# Mutating a minibinder against a Crp/Fnr family regulator

Target, a Crp/Fnr family transcriptional regulator from Thiohalocapsa: MSIDAAISQCPVFQGVPLTRARALLAGGQQRTIATGEILIDEGLPNEHLHLVLSGRLRVMLPINESRFRTVHLADLEMGALTGEYSAFDQRPASARVSAVETTVLLSQRAHAFTAALDQDPETAKHVYRNLLELLIERLRATDAEAEVIIPV

Starting minibinder, 94 residues: SRLLRFLKELLRAFFSRIRQKADDNPEEALNIALAYHDLVEAYRRARSGGGVSDEEIEEEVERAARRTGNEELAERVFEFAEKFGFRLFFFFPR

Predicted complex (target, then binder):
Amino acid sequence: MSIDAAISQCPVFQGVPLTRARALLAGGQQRTIATGEILIDEGLPNEHLHLVLSGRLRVMLPINESRFRTVHLADLEMGALTGEYSAFDQRPASARVSAVETTVLLSQRAHAFTAALDQDPETAKHVYRNLLELLIERLRATDAEAEVIIPV
Amino acid sequence: SRLLRFLKELLRAFFSRIRQKADDNPEEALNIALAYHDLVEAYRRARSGGGVSDEEIEEEVERAARRTGNEELAERVFEFAEKFGFRLFFFFPR
């Protein structure tokens, strides 16, 4: 039910022994955030990744100058990881992530995560493959441009 | 358009390189995939015609190529730019 249960459900750690995954998250802080609290906001820097231990987050595109209604992208529950590409991407966040109920997270600094990966190349190889596959799936699922994204 | 054809060829080249590197160097493959994501966004902006200039798109292409840290891919970007008649302000390491 704990951190271990969330790790076991997380696709990023698939094929990674539990003890190794814990090491990647060492020094992370457990946080509780309230309904409506914004964890990551579109266009702002994000320097943490977050593993959902319980509760529910919503990923969405908020109303702004060029967008006149919200766009729901995903809900994240126990075992989901968000903010993970900020360790590698260093771009402003592309969507808002907020709690839709009381949510408990394990929050790890992006830099600490990459430093831990550097110290364990065997584990890192699995993590990078998992991240790559998840990113490719997201790119393929992104709509109308499928022939541009998925090569002939 | 010429810009859209240029971007499509870049996307194909980047995706091919992702697959080539995925098994032996998944970290490099991930970096290329993140750059590929940036190029998809550049393609969308170019296609929408939403006030983004060719020069802005060219700068995004150059930045994406440099971000990969892959010299061979950067050379391919330069070759495609010449083929399609685009000038990238691309400085190679000395």
């Amino acid at each position: 039910m704990s951190i271990d249960a969330a790790i076991s459900q997380c696709p990023v750690f698939q094929g990674v022994p539990l003890t190794r995954a814990r090491a990647l998250l060492a020094g992370g802080q457990q946080r509780t955030i309230a309904t409506g609290e914004i964890l990551i906001d579109e266009g702002l820097p994000n320097e943490h990744l977050h593993l959902v231990l319980s509760g529910r987050l919503r990923v969405m595109l908020p109303i702004n100058e060029s967008r006149f209604r919200t766009v729901h992208l995903a809900d994240l529950e126990m075992g989901a990881l968000t903010g993970e590409y900020s360790a590698f991407d260093q771009r402003p966040a592309s969507a808002r992530v907020s709690a839709v109920e009381t949510t408990v997270l394990l929050s790890q600094r992006a830099h600490a995560f990459t430093a831990a990966l550097d110290q364990d190349p065997e584990t890192a190889k699995h993590v990078y493959r998992n991240l790559l596959e998840l990113l490719i799936e997201r790119l393929r699922a992104t709509d109308a441009e499928a022939e541009v994204i998925i090569p002939v | 358009s010429r810009l859209l054809r240029f971007l499509k060829e870049l996307l194909r080249a980047f995706f091919s390189r992702i697959r080539q590197k995925a098994d032996d160097n998944p970290e490099e493959a991930l970096n290329i995939a993140l750059a590929y994501h940036d190029l998809v966004e550049a393609y969308r902006r170019a296609r929408s015609g939403g006030g983004v200039s060719d020069e802005e798109i060219e700068e995004e292409v150059e930045r994406a190529a440099r971000r990969t840290g892959n010299e061979e891919l950067a050379e391919r970007v330069f070759e495609f730019a010449e083929k399609f008649g685009f000038r990238l302000f691309f400085f190679f390491p000395r």

The target site is mostly helical. Tyr85, Phe88, Tyr128, Leu131, Leu132, Leu135, Ile136 and Leu139 offer a hydrophobic surface, as does the stretch from Val148 to Pro151. Its charged residues include Asp89, Arg91, Lys125, Arg129, Asp143 and Glu145.

All structures and binding effects here are computed, not measured. Each design mutates the parent, meaning the best binder so far.

## Design 1

Problem: Binder Tyr36 rests against target Leu139 and Ile149. Is predicted binding preserved, improved or reduced after mutating tyrosine 36 to methionine?

Solution: Greatly reduced. No reliable complex emerges. Methionine is also hydrophobic, but probably cannot replace the broad, rigid ring.

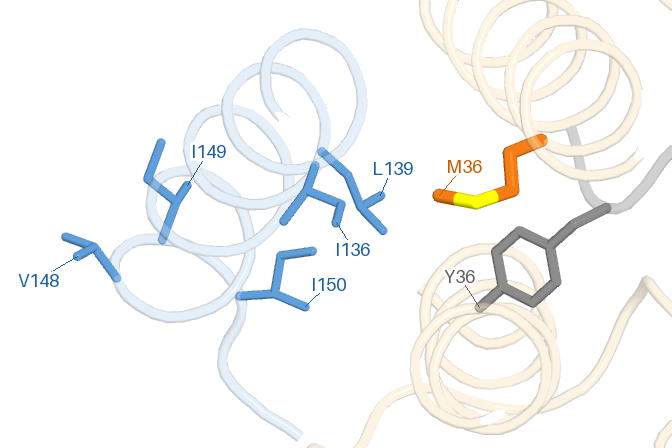
Tyrosine 36 (gray) to methionine (orange), with target residues including Leu139 and Ile149 in blue. Here and below, any dashes link polar atoms that lie close in one sampled model; some don't hold up in repeat predictions, and the text doesn't count them.

## Design 2

Problem: Binder Asp24 grazes target Lys125, while Asp38 forms a salt bridge with target Arg91 near the like-charged Asp89. Before I order aspartate 24 to asparagine with aspartate 38 to histidine, are they predicted to hurt binding?

Solution: No, they are essentially neutral, and the parent stays. Asn24 makes no stable contact, and His38 hydrogen-bonds to target Asp89 and Arg91. Those bonds and the relief of repulsion may offset the lost salt bridge.

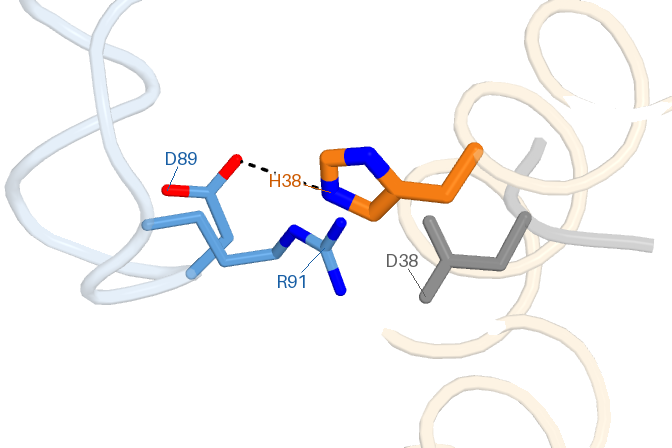
Aspartate 38 to histidine, beside target Asp89 and Arg91.

## Design 3

Problem: Binder Ala22 brushes target Arg129 and Leu132, and Pro26 nestles against target Lys125, Tyr128 and Arg129. Do alanine 22 to lysine and proline 26 to tyrosine improve predicted recognition?

Solution: No, it worsens sharply, and the binder cannot be placed with confidence. Tyrosine may crowd the proline's seat, or lysine may repel target Arg129.

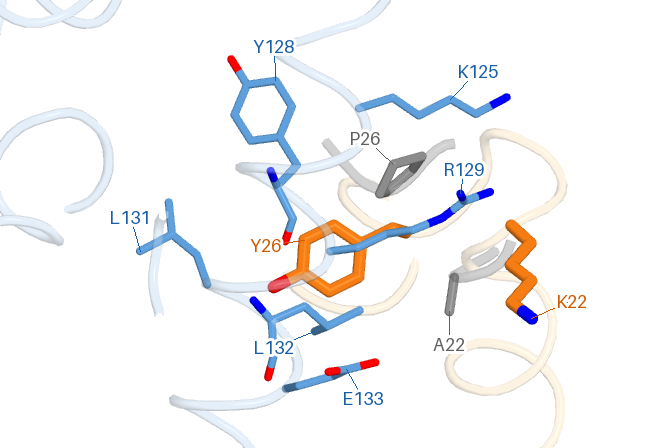
Alanine 22 to lysine and proline 26 to tyrosine, overlaid on the parent's pose near target Tyr128 and Arg129.

## Design 4

Problem: Binder Ala29 just reaches target Leu132, while Leu34 lies against target Tyr85, Phe88 and Leu135. If we introduce alanine 29 to tyrosine and leucine 34 to tyrosine, should we expect improvement?

Solution: No, expect a steep decline. There is no dependable pose to inspect, but either ring could be too bulky for this hydrophobic surface.

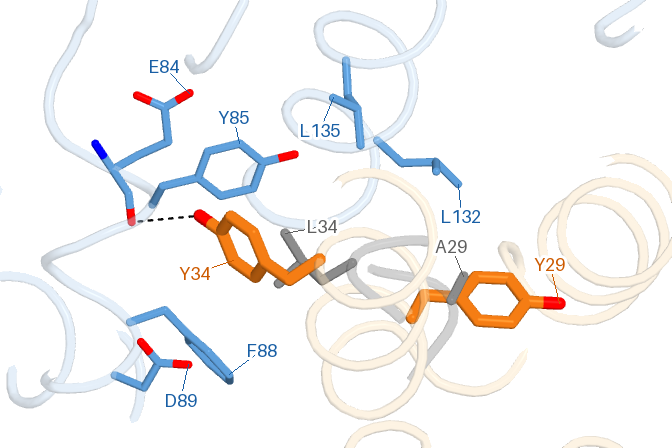
Alanine 29 and leucine 34 to tyrosine, with target Tyr85, Phe88, Leu132 and Leu135.

## Design 5

Problem: Binder Arg67 forms a salt bridge with target Asp89. Is predicted binding preserved, improved or reduced following arginine 67 to valine?

Solution: Much reduced, leaving the binding mode uncertain. The long, charged side chain probably helps seat the third helix, though the salt bridge may not be its only contribution.

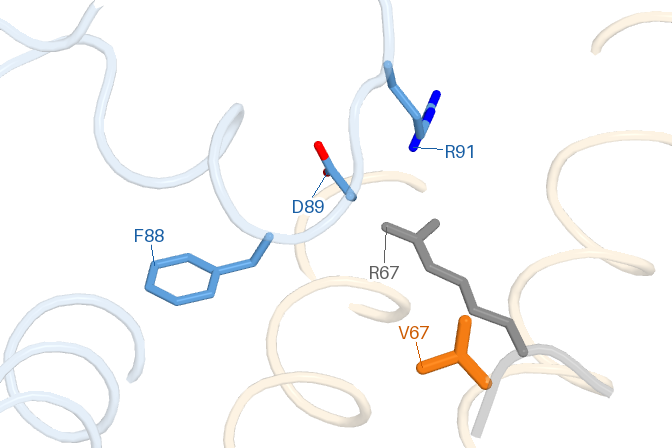
Arginine 67 to valine, near target Phe88, Asp89 and Arg91.

## Design 6

Problem: Binder Arg44 skims target Thr142, Asp143 and Glu145, and Arg67 pairs with target Asp89. Before arginine 44 to histidine and arginine 67 to glutamine go on the order sheet, do they hurt modelled binding?

Solution: Yes, it suffers badly, and no convincing complex forms. Losing Arg67 could be enough, given design 5, so the effect of His44 is unknown.

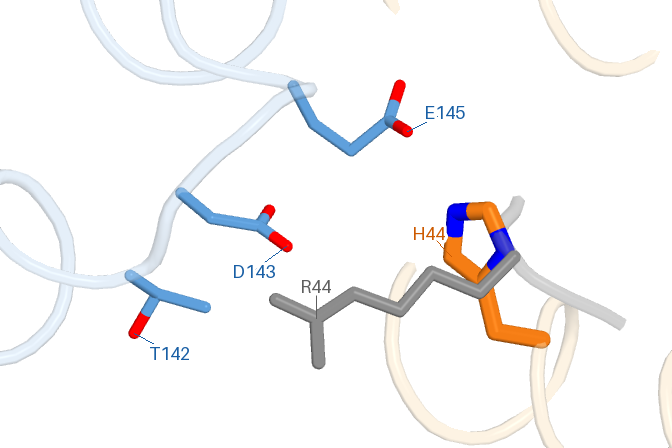
Arginine 44 to histidine, overlaid on the parent's pose beside target Thr142, Asp143 and Glu145.

## Design 7

Problem: Binder Ala29 lightly contacts target Leu132, and Tyr36 covers target Leu139 and Ile149. Do alanine 29 to methionine and tyrosine 36 to arginine confer better predicted recognition?

Solution: No, it is far worse, with no trustworthy pose. Losing the ring at 36 is again a likely cause, although Met29 may also crowd the interface.

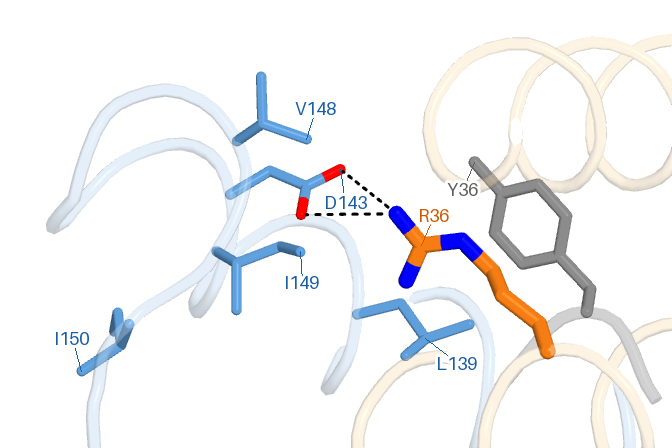
Tyrosine 36 to arginine, with target Leu139, Asp143 and Ile149.

## Design 8

Problem: Binder Phe15 leans on target Pro151. If we introduce phenylalanine 15 to tryptophan, should we expect the binder to improve?

Solution: Yes, improvement is expected, and this becomes the parent. Trp15 keeps target Pro151 and adds Ile136 and Arg140. The larger indole apparently spans surface that phenylalanine cannot reach.

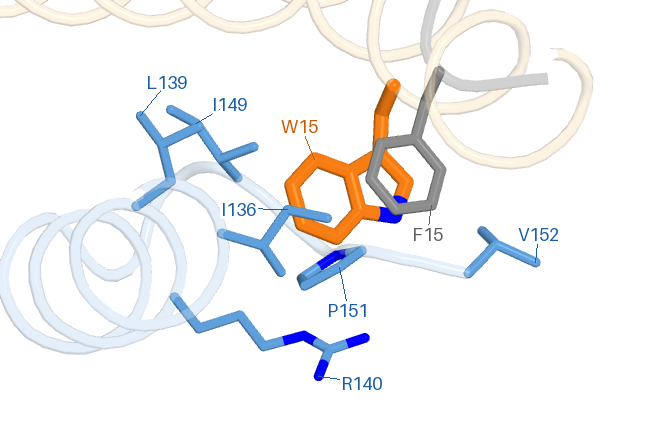
Phenylalanine 15 to tryptophan, among target Ile136, Arg140 and Pro151.

## Design 9

Problem: Binder Leu30 sits among target Tyr85, Phe88, Tyr128 and Leu131, and Asp38 pairs with target Arg91. Is computed binding preserved, improved or reduced following leucine 30 to isoleucine and aspartate 38 to tryptophan?

Solution: Severely reduced. Ile30 gains target Leu132 but loses Tyr85 and Phe88. Trp38 gives up the salt bridge, lying against target Arg91 and hydrogen-bonding to Asp89. Since position 38 tolerates histidine, isoleucine's branching near the backbone is a plausible culprit, but tryptophan's bulk cannot be excluded.

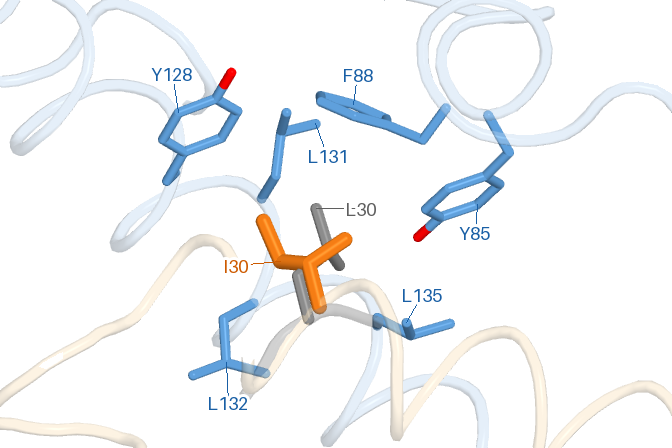
Leucine 30 to isoleucine, among target Tyr85, Phe88, Tyr128 and Leu131.

## Design 10

Problem: Binder Lys8 touches target Val148, and Arg67 now lies against target Arg91 despite their like charges. Before I order lysine 8 to arginine with arginine 67 to valine, should I expect binding to suffer?

Solution: Yes, heavily. Neither new residue holds a target contact, and binder Trp15 loses target Pro151. Arg67 has no salt bridge in this parent, so its apparent value may lie in packing or in supporting the binder's fold.

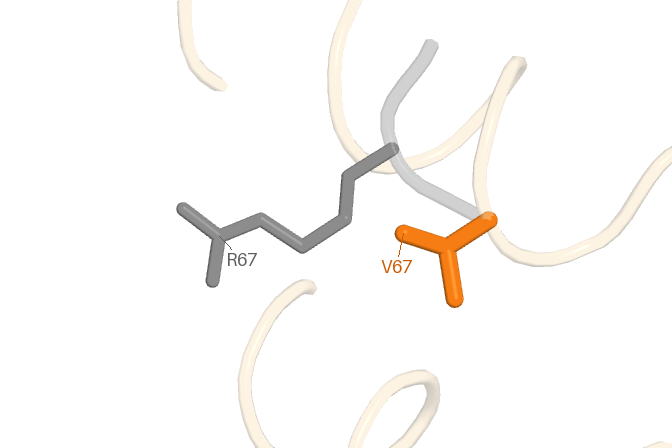
Arginine 67 to valine, with the parent overlaid on the new pose and no target residue close enough to draw.

## Design 11

Problem: Binder Glu27 rests on target Tyr128, and Ala29 on target Leu132. Do glutamate 27 to arginine and alanine 29 to glycine improve predicted recognition?

Solution: No, it is about the same, and neither is kept. Arg27 retains target Tyr128 and adds a salt bridge to Asp118, while Gly29 hardly reaches target Leu132. Gain and loss may cancel.

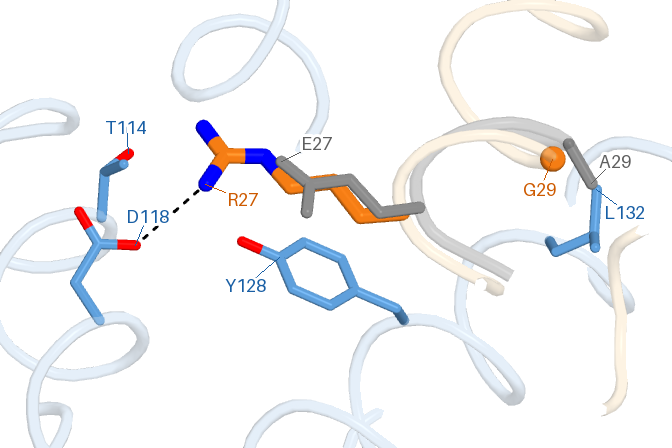
Glutamate 27 to arginine and alanine 29 to glycine, with target Asp118, Tyr128 and Leu132.

## Design 12

Problem: Binder Ile18 grazes target Leu132 and Ile136, while Glu60 has no consistent target partner. Should we expect improvement from isoleucine 18 to valine and glutamate 60 to glycine?

Solution: No, expect a decline. Binder Trp15 loses target Arg140, but contacts at the mutated positions are unchanged and do not explain the result. Glycine may loosen the third helix.

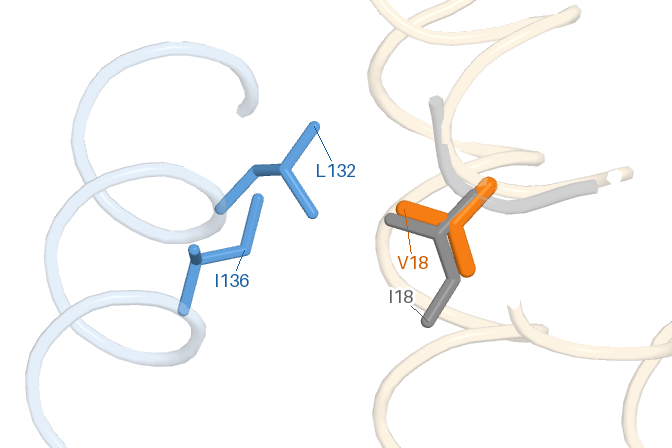
Isoleucine 18 to valine, near target Leu132 and Ile136.

## Design 13

Problem: Binder Asp38 pairs with target Arg91, and Arg44 hydrogen-bonds to the backbone of target Thr142. Is predicted binding preserved, improved or reduced following aspartate 38 to methionine and arginine 44 to glutamine?

Solution: Preserved, and the parent stays. Met38 still lies against target Arg91, and Gln44 only brushes target Thr142. Binder Glu41 takes over the salt bridge, which may compensate.

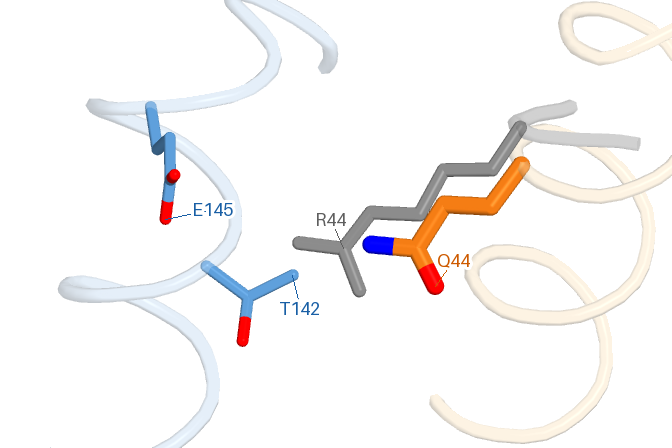
Arginine 44 to glutamine, beside target Thr142 and Glu145.

## Design 14

Problem: Binder Glu27 contacts target Tyr128, and Arg44 bonds to the target backbone at Thr142. Before I order glutamate 27 to isoleucine and arginine 44 to isoleucine, do they hurt predicted binding?

Solution: Yes, greatly. Ile27 keeps target Tyr128, Ile44 trades the hydrogen bond for contact with target Ala146, and binder Leu11 loses target Ile149. Design 13 sheds that bond harmlessly, so a branched, nonpolar side chain may be the trouble at either position.

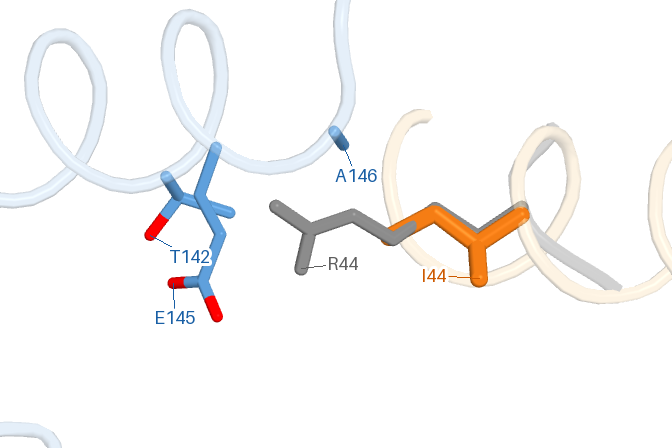
Arginine 44 to isoleucine, near target Thr142, Glu145 and Ala146.

## Design 15

Problem: Binder Tyr43 makes glancing contact with target Val148, and Arg44 bonds to the backbone of target Thr142. Do tyrosine 43 to arginine and arginine 44 to glutamine confer improved predicted recognition?

Solution: Yes, it improves, and both are carried forward. Arg43 forms salt bridges with target Asp143 and Glu145, while Gln44 has no stable target contact. Binder Trp15 shifts from target Arg140 and Pro151 to Ile149, bonding to its backbone. Charge pairing probably helps, though Arg43 is not tested alone.

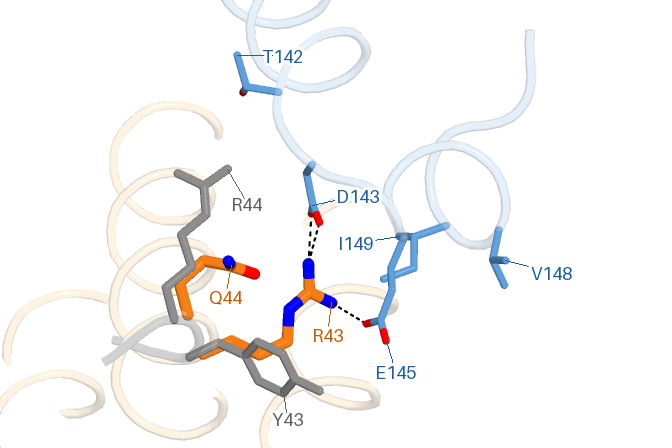
Tyrosine 43 to arginine and arginine 44 to glutamine, with target Thr142, Asp143 and Glu145.

## Design 16

Problem: Binder Ala22 skims target Arg129 and Leu132, and Leu30 fits against target Phe88, Tyr128 and Leu131. If we introduce alanine 22 to tryptophan and leucine 30 to valine, should we expect improvement?

Solution: No, expect a large decline. Trp22 reaches target Leu132 and Ile136, but Val30 loses target Phe88 and Leu131. As in design 9, leucine's reach seems important, though an accompanying tryptophan again clouds the cause.

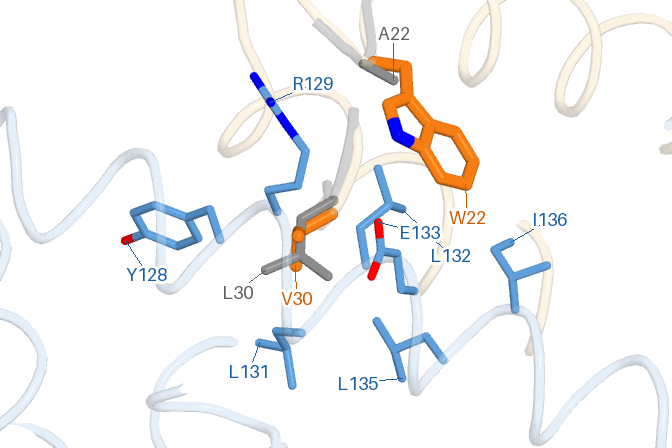
Alanine 22 to tryptophan and leucine 30 to valine, with target Tyr128, Leu132 and Ile136.

## Design 17

Problem: Binder His37 rests on target Leu139, and Val40 on target Asp143. Is modelled binding preserved, improved or reduced following histidine 37 to glutamine and valine 40 to glutamine?

Solution: Improved, making this the parent. Both contacts persist, and Gln40 adds a hydrogen bond to the backbone of target Leu139. Binder Gln44 now bonds to the backbone of target Thr142, and binder Arg47 replaces Arg43 in pairing with target Asp143. An amide plausibly suits this polar spot better than valine, but either mutation may contribute.

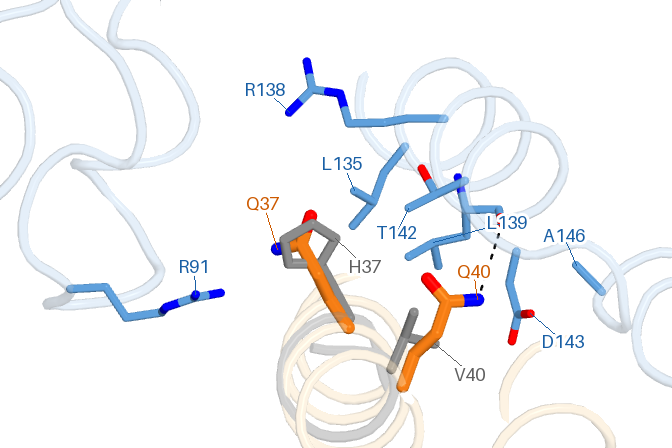
Histidine 37 and valine 40 to glutamine, with target Leu139, Thr142 and Asp143.

## Design 18

Problem: Binder Ala22 brushes target Arg129 and Leu132, while Arg45 holds no target contact. Before I order alanine 22 to methionine and arginine 45 to lysine, are they expected to hurt binding?

Solution: No, they are essentially neutral, and the parent stays. Met22 settles against target Leu132, and Lys45 finds no target partner. Extra packing at position 22 seems to add little.

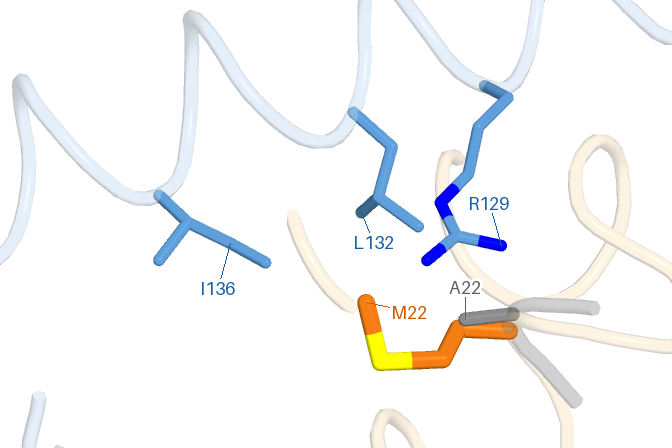
Alanine 22 to methionine, near target Arg129, Leu132 and Ile136.

## What does this target want from a binder?

The best overall is design 17: SRLLRFLKELLRAFWSRIRQKADDNPEEALNIALAYQDLQEARQRARSGGGVSDEEIEEEVERAARRTGNEELAERVFEFAEKFGFRLFFFFPR

It carries phenylalanine 15 to tryptophan, tyrosine 43 to arginine, and histidine 37, valine 40 and arginine 44 each to glutamine. Its predicted binding is far better than the starting binder's, and its interface is modelled with confidence.

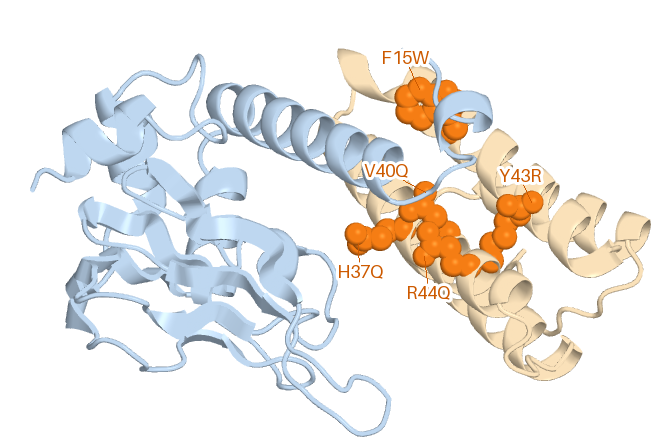
The final complex, with the target pale blue, the binder pale orange and side chains that differ from the start as orange spheres.

The predictions favor a closely fitted hydrophobic face on the binder's second helix, with Pro26 against target Tyr128, Leu30 and Leu34 against target Tyr85 and Phe88, and the Tyr36 ring on target Leu139 and Ile149. On the first helix, they favor the large aromatic Trp15 beside target Ile136 and Ile149. Single mutations support the choices at 15 and 36, while the others rest on paired changes.

Further along, they favor polar side chains: binder Gln40 and Gln44 bonding to the target backbone, Gln37 alongside, and Arg43 and Arg47 facing the acidic patch of target Asp143 and Glu145. Binder position 38 accepts aspartate, histidine or methionine. Binder Arg67 is best retained, since every design replacing it fares far worse, even though its contacts do not fully explain why.

The predictions argue against removing the ring at binder position 36. With less certainty, they also disfavor isoleucine or valine at 30, bulky rings at 26, 29 or 34, and isoleucine at 27 or 44.